The surface this nanobody covered was made mostly of β-strands, with a few loops at their edges. It belonged to a histidine kinase from Solirubrobacter, possibly a single domain of the protein, and it mixed valines and a tryptophan with polar and charged side chains.

Target sequence: MSEIRTLVGEAAIPVALDTTGEPRHVPEIVGASAHRVIRTALDAASSASEASVVIEYVPGALVIQVDDDGGGRCSRDFAELRELAAALGGGLRATAGPDGFRVRAWLPTEGQPPSPGAPPAPR

Starting nanobody: EVQLVESGGGLVQPGRSLTLSCAASGSITDFLTPGWYRQAPGKQRELVAAIFDEGTGYADSVKGRFTISRDNAKNSIYLQMNSLRPEDTALYYCARRRAGLRSYTYWGQGTQVTVSS

Folding the sequences together gives this model.
Amino acid sequence: MSEIRTLVGEAAIPVALDTTGEPRHVPEIVGASAHRVIRTALDAASSASEASVVIEYVPGALVIQVDDDGGGRCSRDFAELRELAAALGGGLRATAGPDGFRVRAWLPTEGQPPSPGAPPAPR
Amino acid sequence: EVQLVESGGGLVQPGRSLTLSCAASGSITDFLTPGWYRQAPGKQRELVAAIFDEGTGYADSVKGRFTISRDNAKNSIYLQMNSLRPEDTALYYCARRRAGLRSYTYWGQGTQVTVSS
């Protein structure tokens, strides 16, 4: 999670980072997935004037949203990220709108009941 | 501007139930993750339950006893609290988040829940 603060600080544009909920340790794969979502979304926003990153710790999941005000609507890598989030039992939505671009991912952090189509729990 | 008003708190005996309501004034269509928080005296506010895109989440201490729900037509979220225990005693807040380049968390004033014999 500290690597996300570094990632935001090294971005080419101003990025506001907000963290809400009760911060907690998350599985390494969840943290790495969150980092990758944010990196990919900010890279796609490199021509924007500003962006925001919201990290929400909710019980059972980590929710990530990245918004930017740019016209960069190319989202070439989001299909792979969507599959990554789905493998964790979550999802990702990327939306272009009149005021900018939004990437939102929800990443289950553990022991949640599987969603329909989730892989069986390991022994 | 969005205002949040909680209601439904009170003094109840252990094992009883309460339903908390949180009504919002103004548009909330841009809010991210609505949730219920609680704060006991001398403690930090903790997230108890939240609704996110395709699921709900609950703190371990309330899982199986509390249920969060939403009624978009009434612009409201609810917390059904069953099998209440003395350790559930707290000031309960709802929170809604406006997403976008200027992210904000809106808090209500809170509604007190007291569980004692």
């Amino acid at each position: 999670m500290s690597e996300i603060r570094t990632l935001v600080g090294e971005a080419a544009i101003p990025v506001a980072l907000d963290t809400t909920g009760e911060p907690r340790h998350v599985p390494e794969i969840v943290g790495a997935s969150a980092h990758r979502v944010i990196r990919t979304a900010l890279d796609a926003a490199s021509s924007a004037s500003e962006a925001s990153v919201v990290i929400e710790y909710v019980p059972g999941a980590l929710v990530i949203q990245v918004d930017d005000d740019g016209g960069g609507r190319c989202s070439r890598d989001f299909a792979e990220l969507r599959e990554l989030a789905a493998a964790l039992g979550g999802g990702l939505r990327a939306t272009a709108g009149p005021d900018g671009f939004r990437v939102r991912a929800w990443l289950p952090t553990e022991g949640q009941p599987p969603s329909p189509g989730a892989p069986p729990a390991p022994r | 501007e969005v205002q949040l008003v909680e209601s439904g708190g009170g003094l109840v005996q252990p094992g009883r139930s309460l339903t908390l309501s949180c009504a919002a004034s103004g548009s909330i269509t841009d809010f991210l993750t609505p949730g219920w928080y609680r704060q006991a005296p001398g403690k930090q506010r903790e997230l108890v339950a939240a609704i996110f895109d395709e699921g709900t989440g609950y703190a371990d201490s309330v899982k199986g006893r509390f249920t969060i729900s939403r009624d978009n037509a009434k612009n409201s979220i609810y917390l059904q609290m069953n099998s209440l225990r003395p350790e559930d005693t707290a000031l309960y807040y709802c929170a809604r988040r406006r997403a976008g380049l200027r992210s904000y968390t809106y808090w209500g004033q809170g509604t007190q829940v007291t569980v004692s014999s």

Nothing here was measured at the bench: both the structures and the outcomes were computed predictions. Residues are numbered sequentially along each chain, not by an antibody scheme. Each mutant was built on the best design so far, the current lead, and compared with it. The first lead was the starting nanobody, which could not be placed on the target with confidence.

## Mutant 1: Gly100Ala and Leu101Tyr

Changing the binder's CDR3 loop with Gly100Ala and Leu101Tyr lowered the ranking. The pair added a methyl group to a flexible glycine and put an aromatic ring next door. Neither this mutant nor the start had a reliable pose, so contacts could not explain the drop.

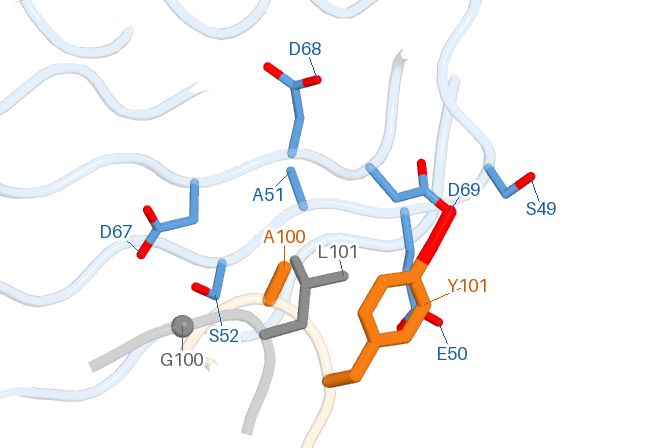
Gly100Ala and Leu101Tyr near target Glu50, Ser52 and Asp67, with old side chains in gray, new ones in orange and target residues in blue. In every panel, a dashed line is a polar contact in that particular model; the text goes by what most predictions agree on, which may be fewer bonds.

## Mutant 2: Gly100Arg and Leu101Phe

With Gly100Arg and Leu101Phe, the design ranked about level with the start. A long, positively charged side chain and a phenyl ring changed the loop's chemistry considerably, but the binder's position remained uncertain. The starting design stayed in the lead.

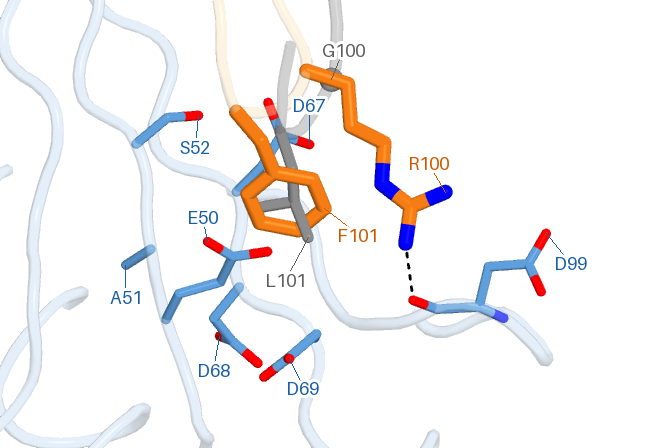
Gly100Arg and Leu101Phe beside target Glu50, Ser52 and Asp67 to Asp69.

## Mutant 3: Arg97Leu and Leu101Phe

Arg97Leu combined with Leu101Phe ranked lower than the start. CDR3 lost a charge and became more hydrophobic, yet the binder found no definite place on the target, leaving no trustworthy contacts to interpret.

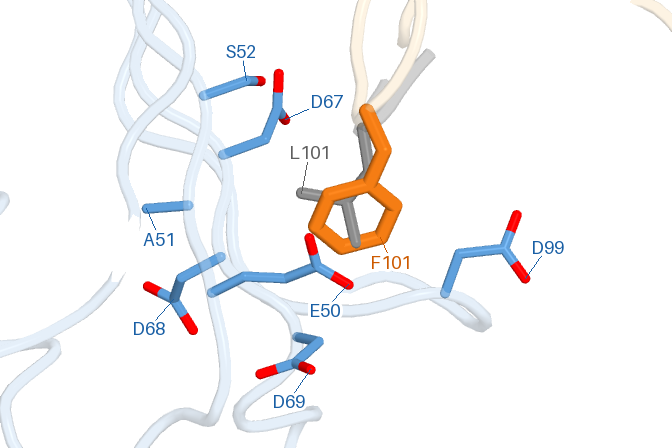
Leu101Phe with target Glu50 to Ser52 and Asp67 to Asp69.

## Mutant 4: Leu32Thr and Asp53Trp

The ranking fell when Leu32Thr in CDR1 was paired with Asp53Trp in CDR2. One mutation introduced a small polar side chain, and the other traded an acid for a bulky ring. With the pose still unresolved, the cause was unclear.

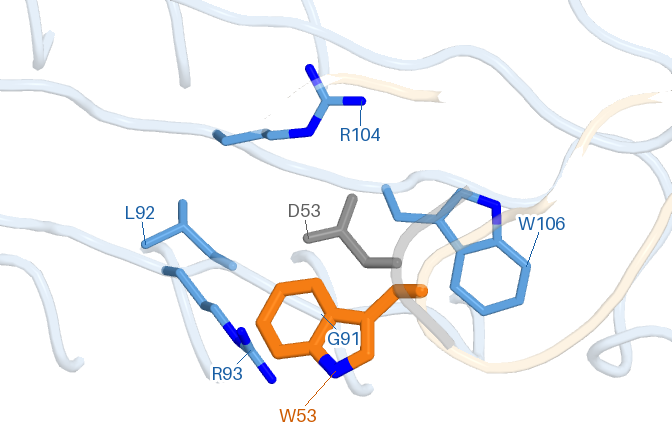
Asp53Trp near target Arg93, Arg104 and Trp106.

## Mutant 5: Asp53Gly and Leu101Phe

Asp53Gly and Leu101Phe left the ranking essentially unchanged. Removing the CDR2 side chain while enlarging the CDR3 one did not settle the binder's placement, and the pair was not kept.

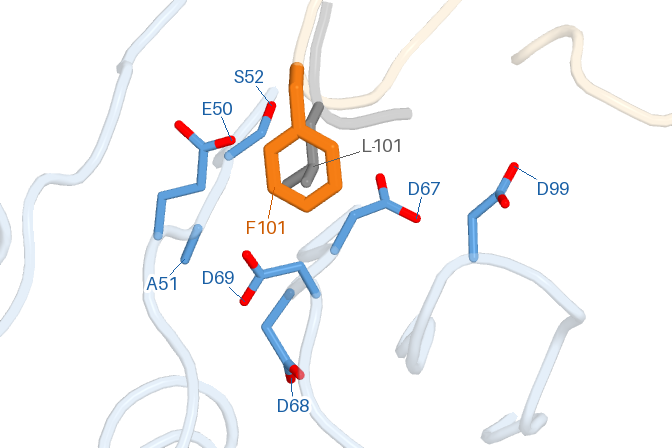
Leu101Phe alongside target Glu50, Ala51, Asp67 and Asp68.

## Mutant 6: Leu32Asn and Arg97Tyr

The mutant carrying Leu32Asn and Arg97Tyr ranked higher and became the current lead. For the first time there was an interface to read. Binder Asn32 rested against target Arg104, while binder Tyr97 lay across target Thr20, Val54 and Glu56 and hydrogen-bonded to target Asp18.

Tyrosine offers a flat face that can cover several strand side chains at once, and a polar asparagine is a plausible neighbor for arginine. Either or both could have driven the gain.

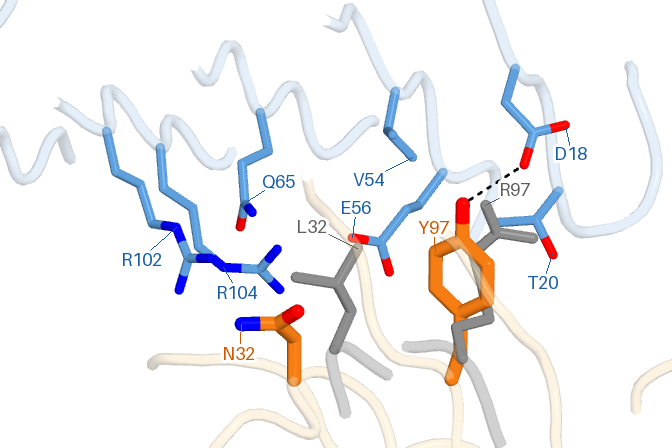
Leu32Asn and Arg97Tyr among target Asp18, Thr20, Val54, Glu56 and Arg104.

## Mutant 7: Tyr97Phe and Leu101Phe

Tyr97Phe and Leu101Phe moved the design higher, and both were carried forward. Lacking a hydroxyl, binder Phe97 gave up the hydrogen bond to target Asp18 but still covered Thr20, Val54 and Glu56.

Binder Leu101 had nestled against target Glu50, Ala51 and Asp67 to Asp69, with a backbone hydrogen bond to Ser52. Phe101 kept those neighbors and touched Ser52 without that bond. Binder Asn32 also left target Arg104. The rise despite these losses suggested that ring packing mattered more than those particular hydrogen bonds.

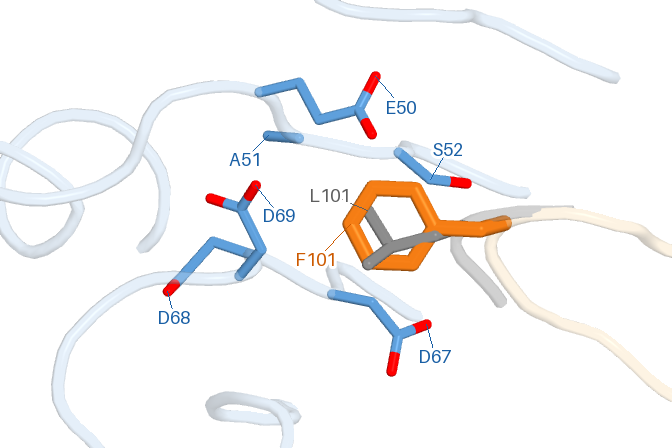
Leu101Phe against target Glu50 to Ser52 and Asp67 to Asp69.

## Mutant 8: Phe97Arg and Phe101Leu

Restoring two starting residues through Phe97Arg and Phe101Leu gave a lower rank. Binder Arg97 touched target Thr20 and formed a salt bridge with Glu56, but no longer covered Val54. Binder Leu101 regained its backbone bond to target Ser52, and binder Ala99 exchanged packing against target Gln65 for a backbone bond to Arg102. The new polar contacts apparently did not make up for the rings.

This mutant differed from the start only by Leu32Asn and still had a defined pose, suggesting that Asn32 helped to seat the binder.

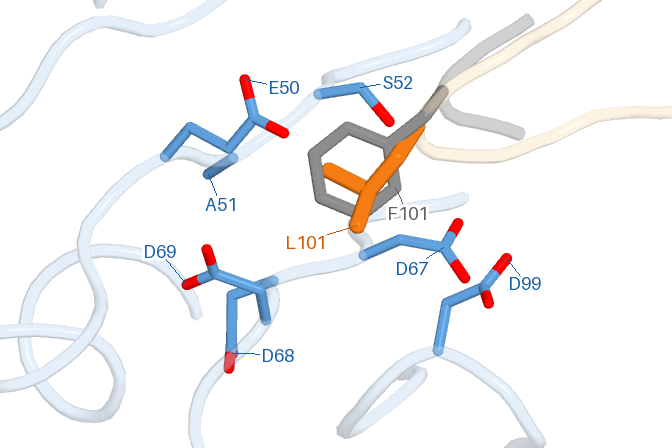
Phe101Leu beside target Glu50, Ser52 and Asp67 to Asp69.

## Mutant 9: Gly100Ala

On its own, Gly100Ala ranked far lower than the current lead. Binder Gly100 had made a backbone hydrogen bond to target Ser52, and with alanine there the nanobody could no longer be placed reliably. Glycine allows close approaches and backbone angles that other residues disfavor, and the seated loop may have needed one or both.

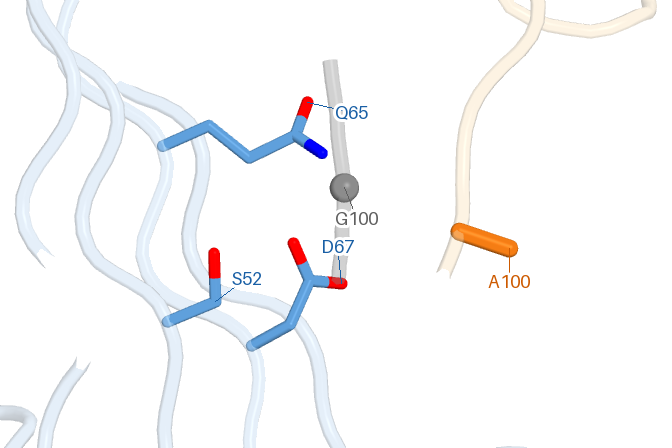
Gly100Ala laid onto the earlier design's pose, near target Ser52, Gln65 and Asp67.

## Mutant 10: Phe97Leu

Phe97Leu sent the design far down the ranking. The binder's ring had spanned target Thr20, Val54 and Glu56, whereas the leucine version had no dependable pose. Leucine is also hydrophobic, so the patch probably favored the breadth and flatness of an aromatic side chain.

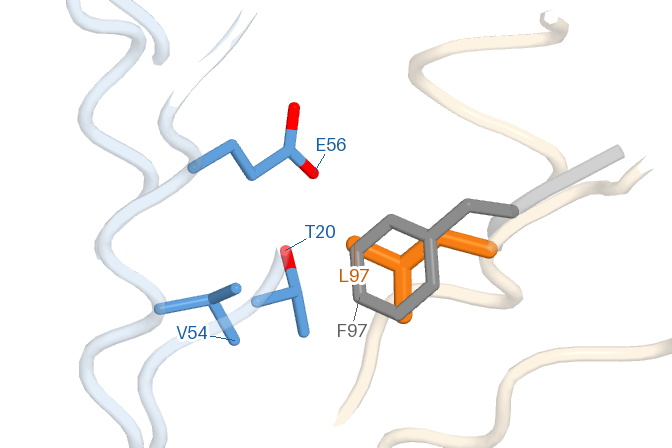
Phe97Leu with target Thr20, Val54 and Glu56.

## Mutant 11: Thr33Asn and Phe52Met

Together, Thr33Asn and Phe52Met ranked much lower. Binder Thr33 had hydrogen-bonded to target Glu56 and Arg104, and binder Phe52 had leaned on target Val58 and Ala61. The mutant's placement was uncertain. Asparagine holds its polar groups differently from threonine, and methionine is more flexible than a ring, so either substitution might have spoiled the fit.

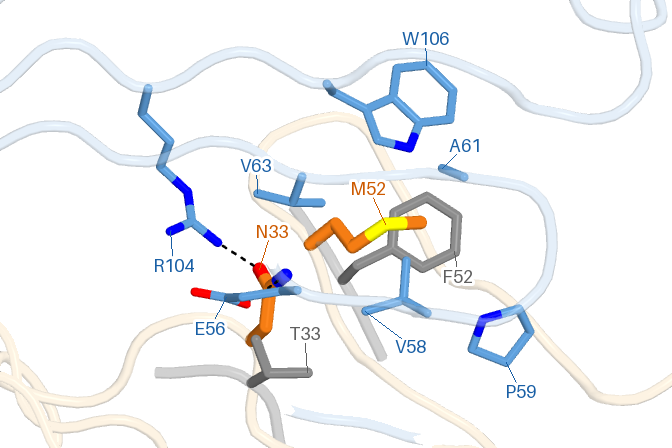
Thr33Asn and Phe52Met near target Glu56, Val58, Ala61 and Arg104.

## Mutant 12: Pro34Lys

Pro34Lys, in CDR1, ranked higher and took over as the current lead. Neither proline nor lysine made a lasting contact with the target, but the pose shifted. Binder Leu47 gained a backbone hydrogen bond to target Glu22, binder Phe52 moved from target Ala61 to Val63, and binder Glu54 settled against target Arg104. Meanwhile, binder Thr33 lost its bond to target Arg104, and binder Asp53 left target Trp106.

The benefit was presumably indirect. Proline constrains the backbone and lacks an amide hydrogen, so replacing it may have let nearby residues rearrange.

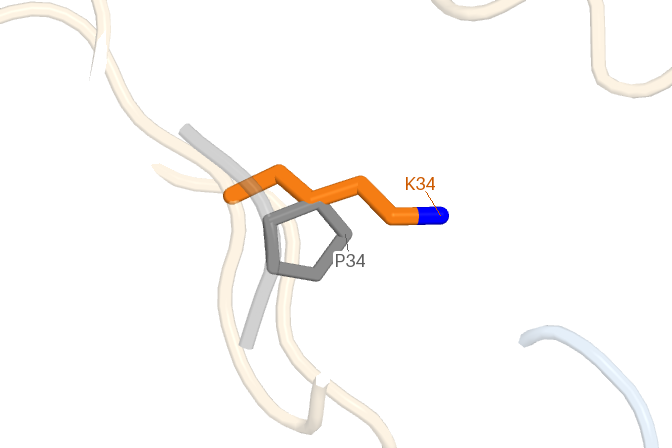
Pro34Lys in the binder, with no target residue close enough to be drawn.

## Mutant 13: Phe101Thr

A steep fall in rank followed Phe101Thr. Binder Phe101 had contacted target Glu50, Ala51, Ser52, Asp67 and Asp68, and the mutant lacked a convincing pose. Even an acidic patch offers backbone and side-chain carbons to pack against. Leucine and phenylalanine had both reached across this one, but threonine was probably too short.

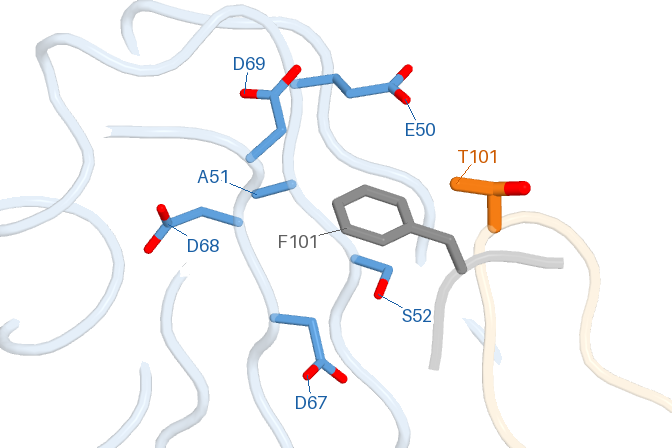
Phe101Thr beside target Glu50 to Ser52 and Asp67 to Asp69.

## Mutant 14: Thr33Lys and Asp53Glu

Thr33Lys with Asp53Glu ranked far below the current lead. In that lead, binder Thr33 hydrogen-bonded to target Glu56, and binder Asp53 lay against target Arg104 in a salt bridge. The mutant could not be positioned with confidence. Both new charges looked complementary to those partners, so the extra length of one or both side chains may have been the problem.

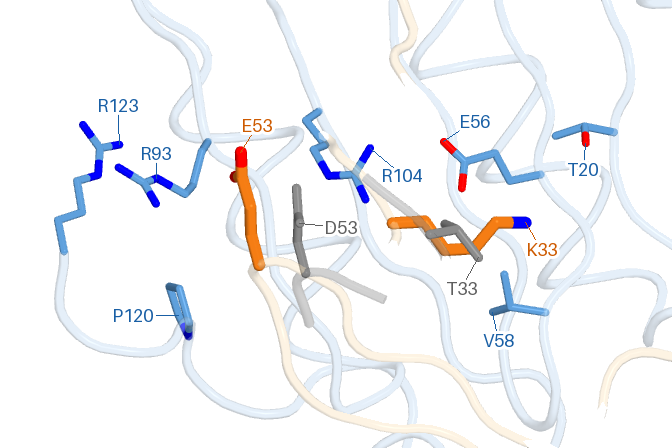
Thr33Lys and Asp53Glu near target Glu56, Val58, Arg93 and Arg104.

## Mutant 15: Glu54Ser and Gly55Lys

The CDR2 pair Glu54Ser and Gly55Lys came out much lower. Binder Glu54 had touched target Arg104 and Trp106 and formed a salt bridge with the arginine, while Ser54 held no consistent contact. In a shifted pose, binder Lys55 reached target Trp106, where glycine had had no steady partner, and binder Leu47 met target Val58. Removing an acid and adding a base near the target's arginines probably worsened the charge match.

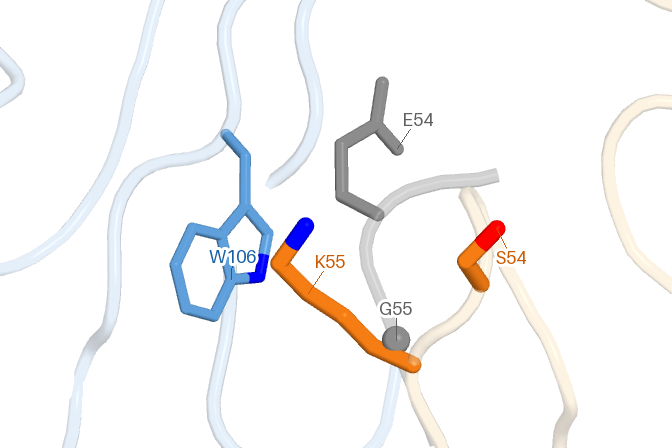
Glu54Ser and Gly55Lys near target Trp106, with the old binder laid onto the new pose.

## Mutant 16: Thr33Ile

The single mutation Thr33Ile ranked far lower. Isoleucine is branched like threonine but has no hydroxyl, and the hydrogen bond to target Glu56 gave way to packing against Glu56 and Val58. Binder Asp53 also lost its packing and salt bridge with target Arg104, although binder Asn32 gained a hydrogen bond to target Gln65. A small hydroxyl-bearing residue seemed best suited to this charged corner.

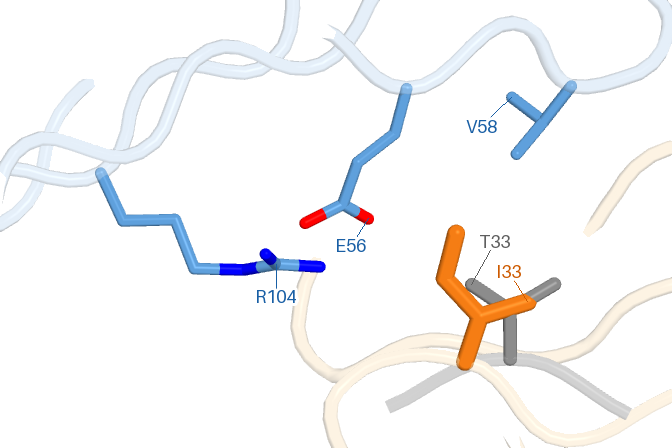
Thr33Ile with target Glu56, Val58 and Arg104.

## Mutant 17: Glu54Leu

Glu54Leu lowered the ranking sharply. Binder Leu54 still touched target Trp106 but lost the packing and salt bridge with Arg104. Elsewhere, hydrogen bonds appeared from binder Asn32 to target Gln65 and Arg104, and from binder Ala99 to Gln65. Those from binder Leu47 to target Glu22 and from binder Ser103 to target Asp18 disappeared. As with serine, the missing negative charge was a likely cause.

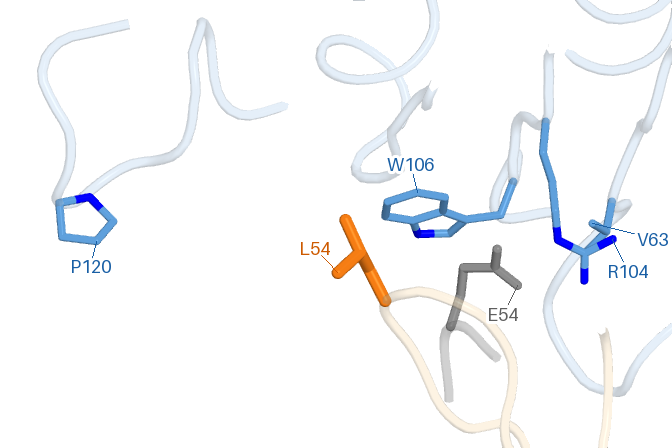
Glu54Leu near target Val63, Arg104 and Trp106.

## Mutant 18: Phe97Tyr and Arg98Val

Phe97Tyr and Arg98Val earned a higher rank, and this mutant became the current lead. Binder Tyr97 covered target Thr20, Val54 and Glu56 as phenylalanine had, without recovering the earlier bond to Asp18. Neither arginine nor valine at binder position 98 engaged the target steadily.

The pose moved, however. Binder Phe31 came against target Arg93 and made a backbone hydrogen bond to Arg104, and binder Thr33 regained its own bond to that arginine. Binder Glu54 parted from target Arg104 and was paired with Arg93, while binder Leu47 lost its bond to target Glu22. This reseating may explain the gain, but neither mutation could be credited alone.

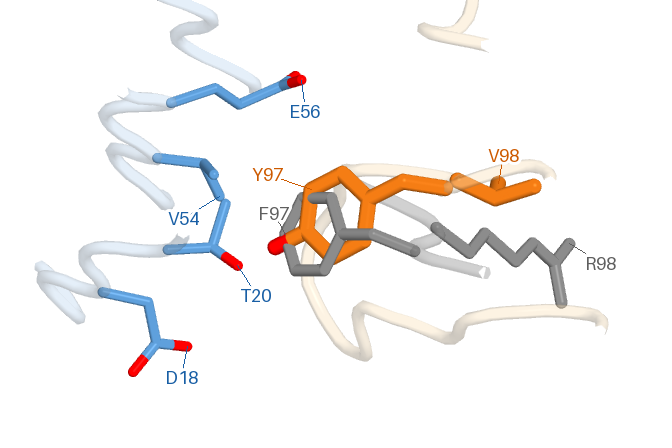
Phe97Tyr and Arg98Val with target Asp18, Thr20, Val54 and Glu56.

## Mutant 19: Glu54Val and Gly100Tyr

With Glu54Val and Gly100Tyr, the design ranked far lower. Binder Glu54 had formed a salt bridge with target Arg93 and rested on Trp106, and binder Gly100 had bonded through its backbone to target Ser52. No reliable pose remained. Earlier single mutations had been costly at both positions, so the lost charge and the added bulk may each have contributed.

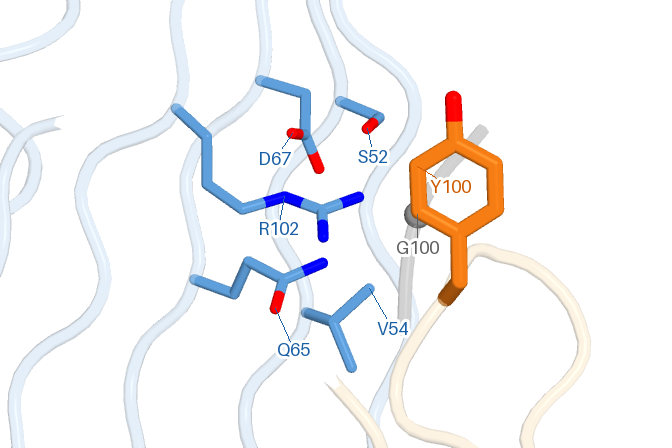
Gly100Tyr near target Ser52, Val54, Gln65 and Asp67.

## The final design and what the target favored

Mutant 18 was the best design overall. It ranked far higher than the start, from which it differed by Leu32Asn, Pro34Lys, Arg97Tyr, Arg98Val and Leu101Phe, and its interface was predicted with moderate confidence.

Final nanobody: EVQLVESGGGLVQPGRSLTLSCAASGSITDFNTKGWYRQAPGKQRELVAAIFDEGTGYADSVKGRFTISRDNAKNSIYLQMNSLRPEDTALYYCARYVAGFRSYTYWGQGTQVTVSS

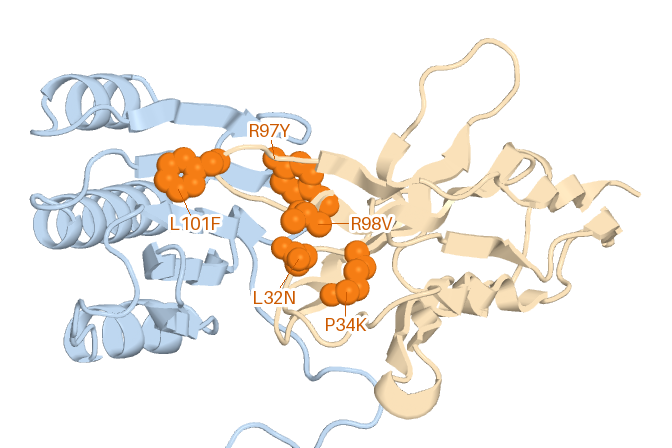
The whole final complex, with the target in pale blue, the binder in pale orange and side chains that differ from the start as orange spheres.

In the binder's CDR3, the predictions favored aromatic rings on either side of a glycine. Position 97 suited tyrosine or phenylalanine over target Thr20, Val54 and Glu56, and position 101 suited phenylalanine against target Glu50 to Ser52, Asp67 and Asp68. Between them, binder Ala99 and Gly100 made backbone hydrogen bonds to target Gln65 and Ser52, respectively.

In CDR1 and CDR2, the predictions favored threonine at 33 for target Glu56 and Arg104, and glutamate at 54 within reach of a target arginine. Binder Asp53 paired with target Arg104, and binder Phe52 covered target Val58, Ala61, Val63 and Trp106, though neither was mutated alone. Binder Phe31 added to the interface, as did framework Leu47 against target Pro59 and framework Lys63 in a salt bridge with target Glu110. Binder Asn32 and Lys34 appeared to help without steady contacts in the final complex.

The predictions argued against a side chain at binder position 100, leucine at 97, a short residue at 101, a larger replacement for Thr33 and the loss of the acid at 54. On this surface, they favored flat rings for packing, with closely fitted polar and acidic side chains around the target's Glu56, Arg93 and Arg104.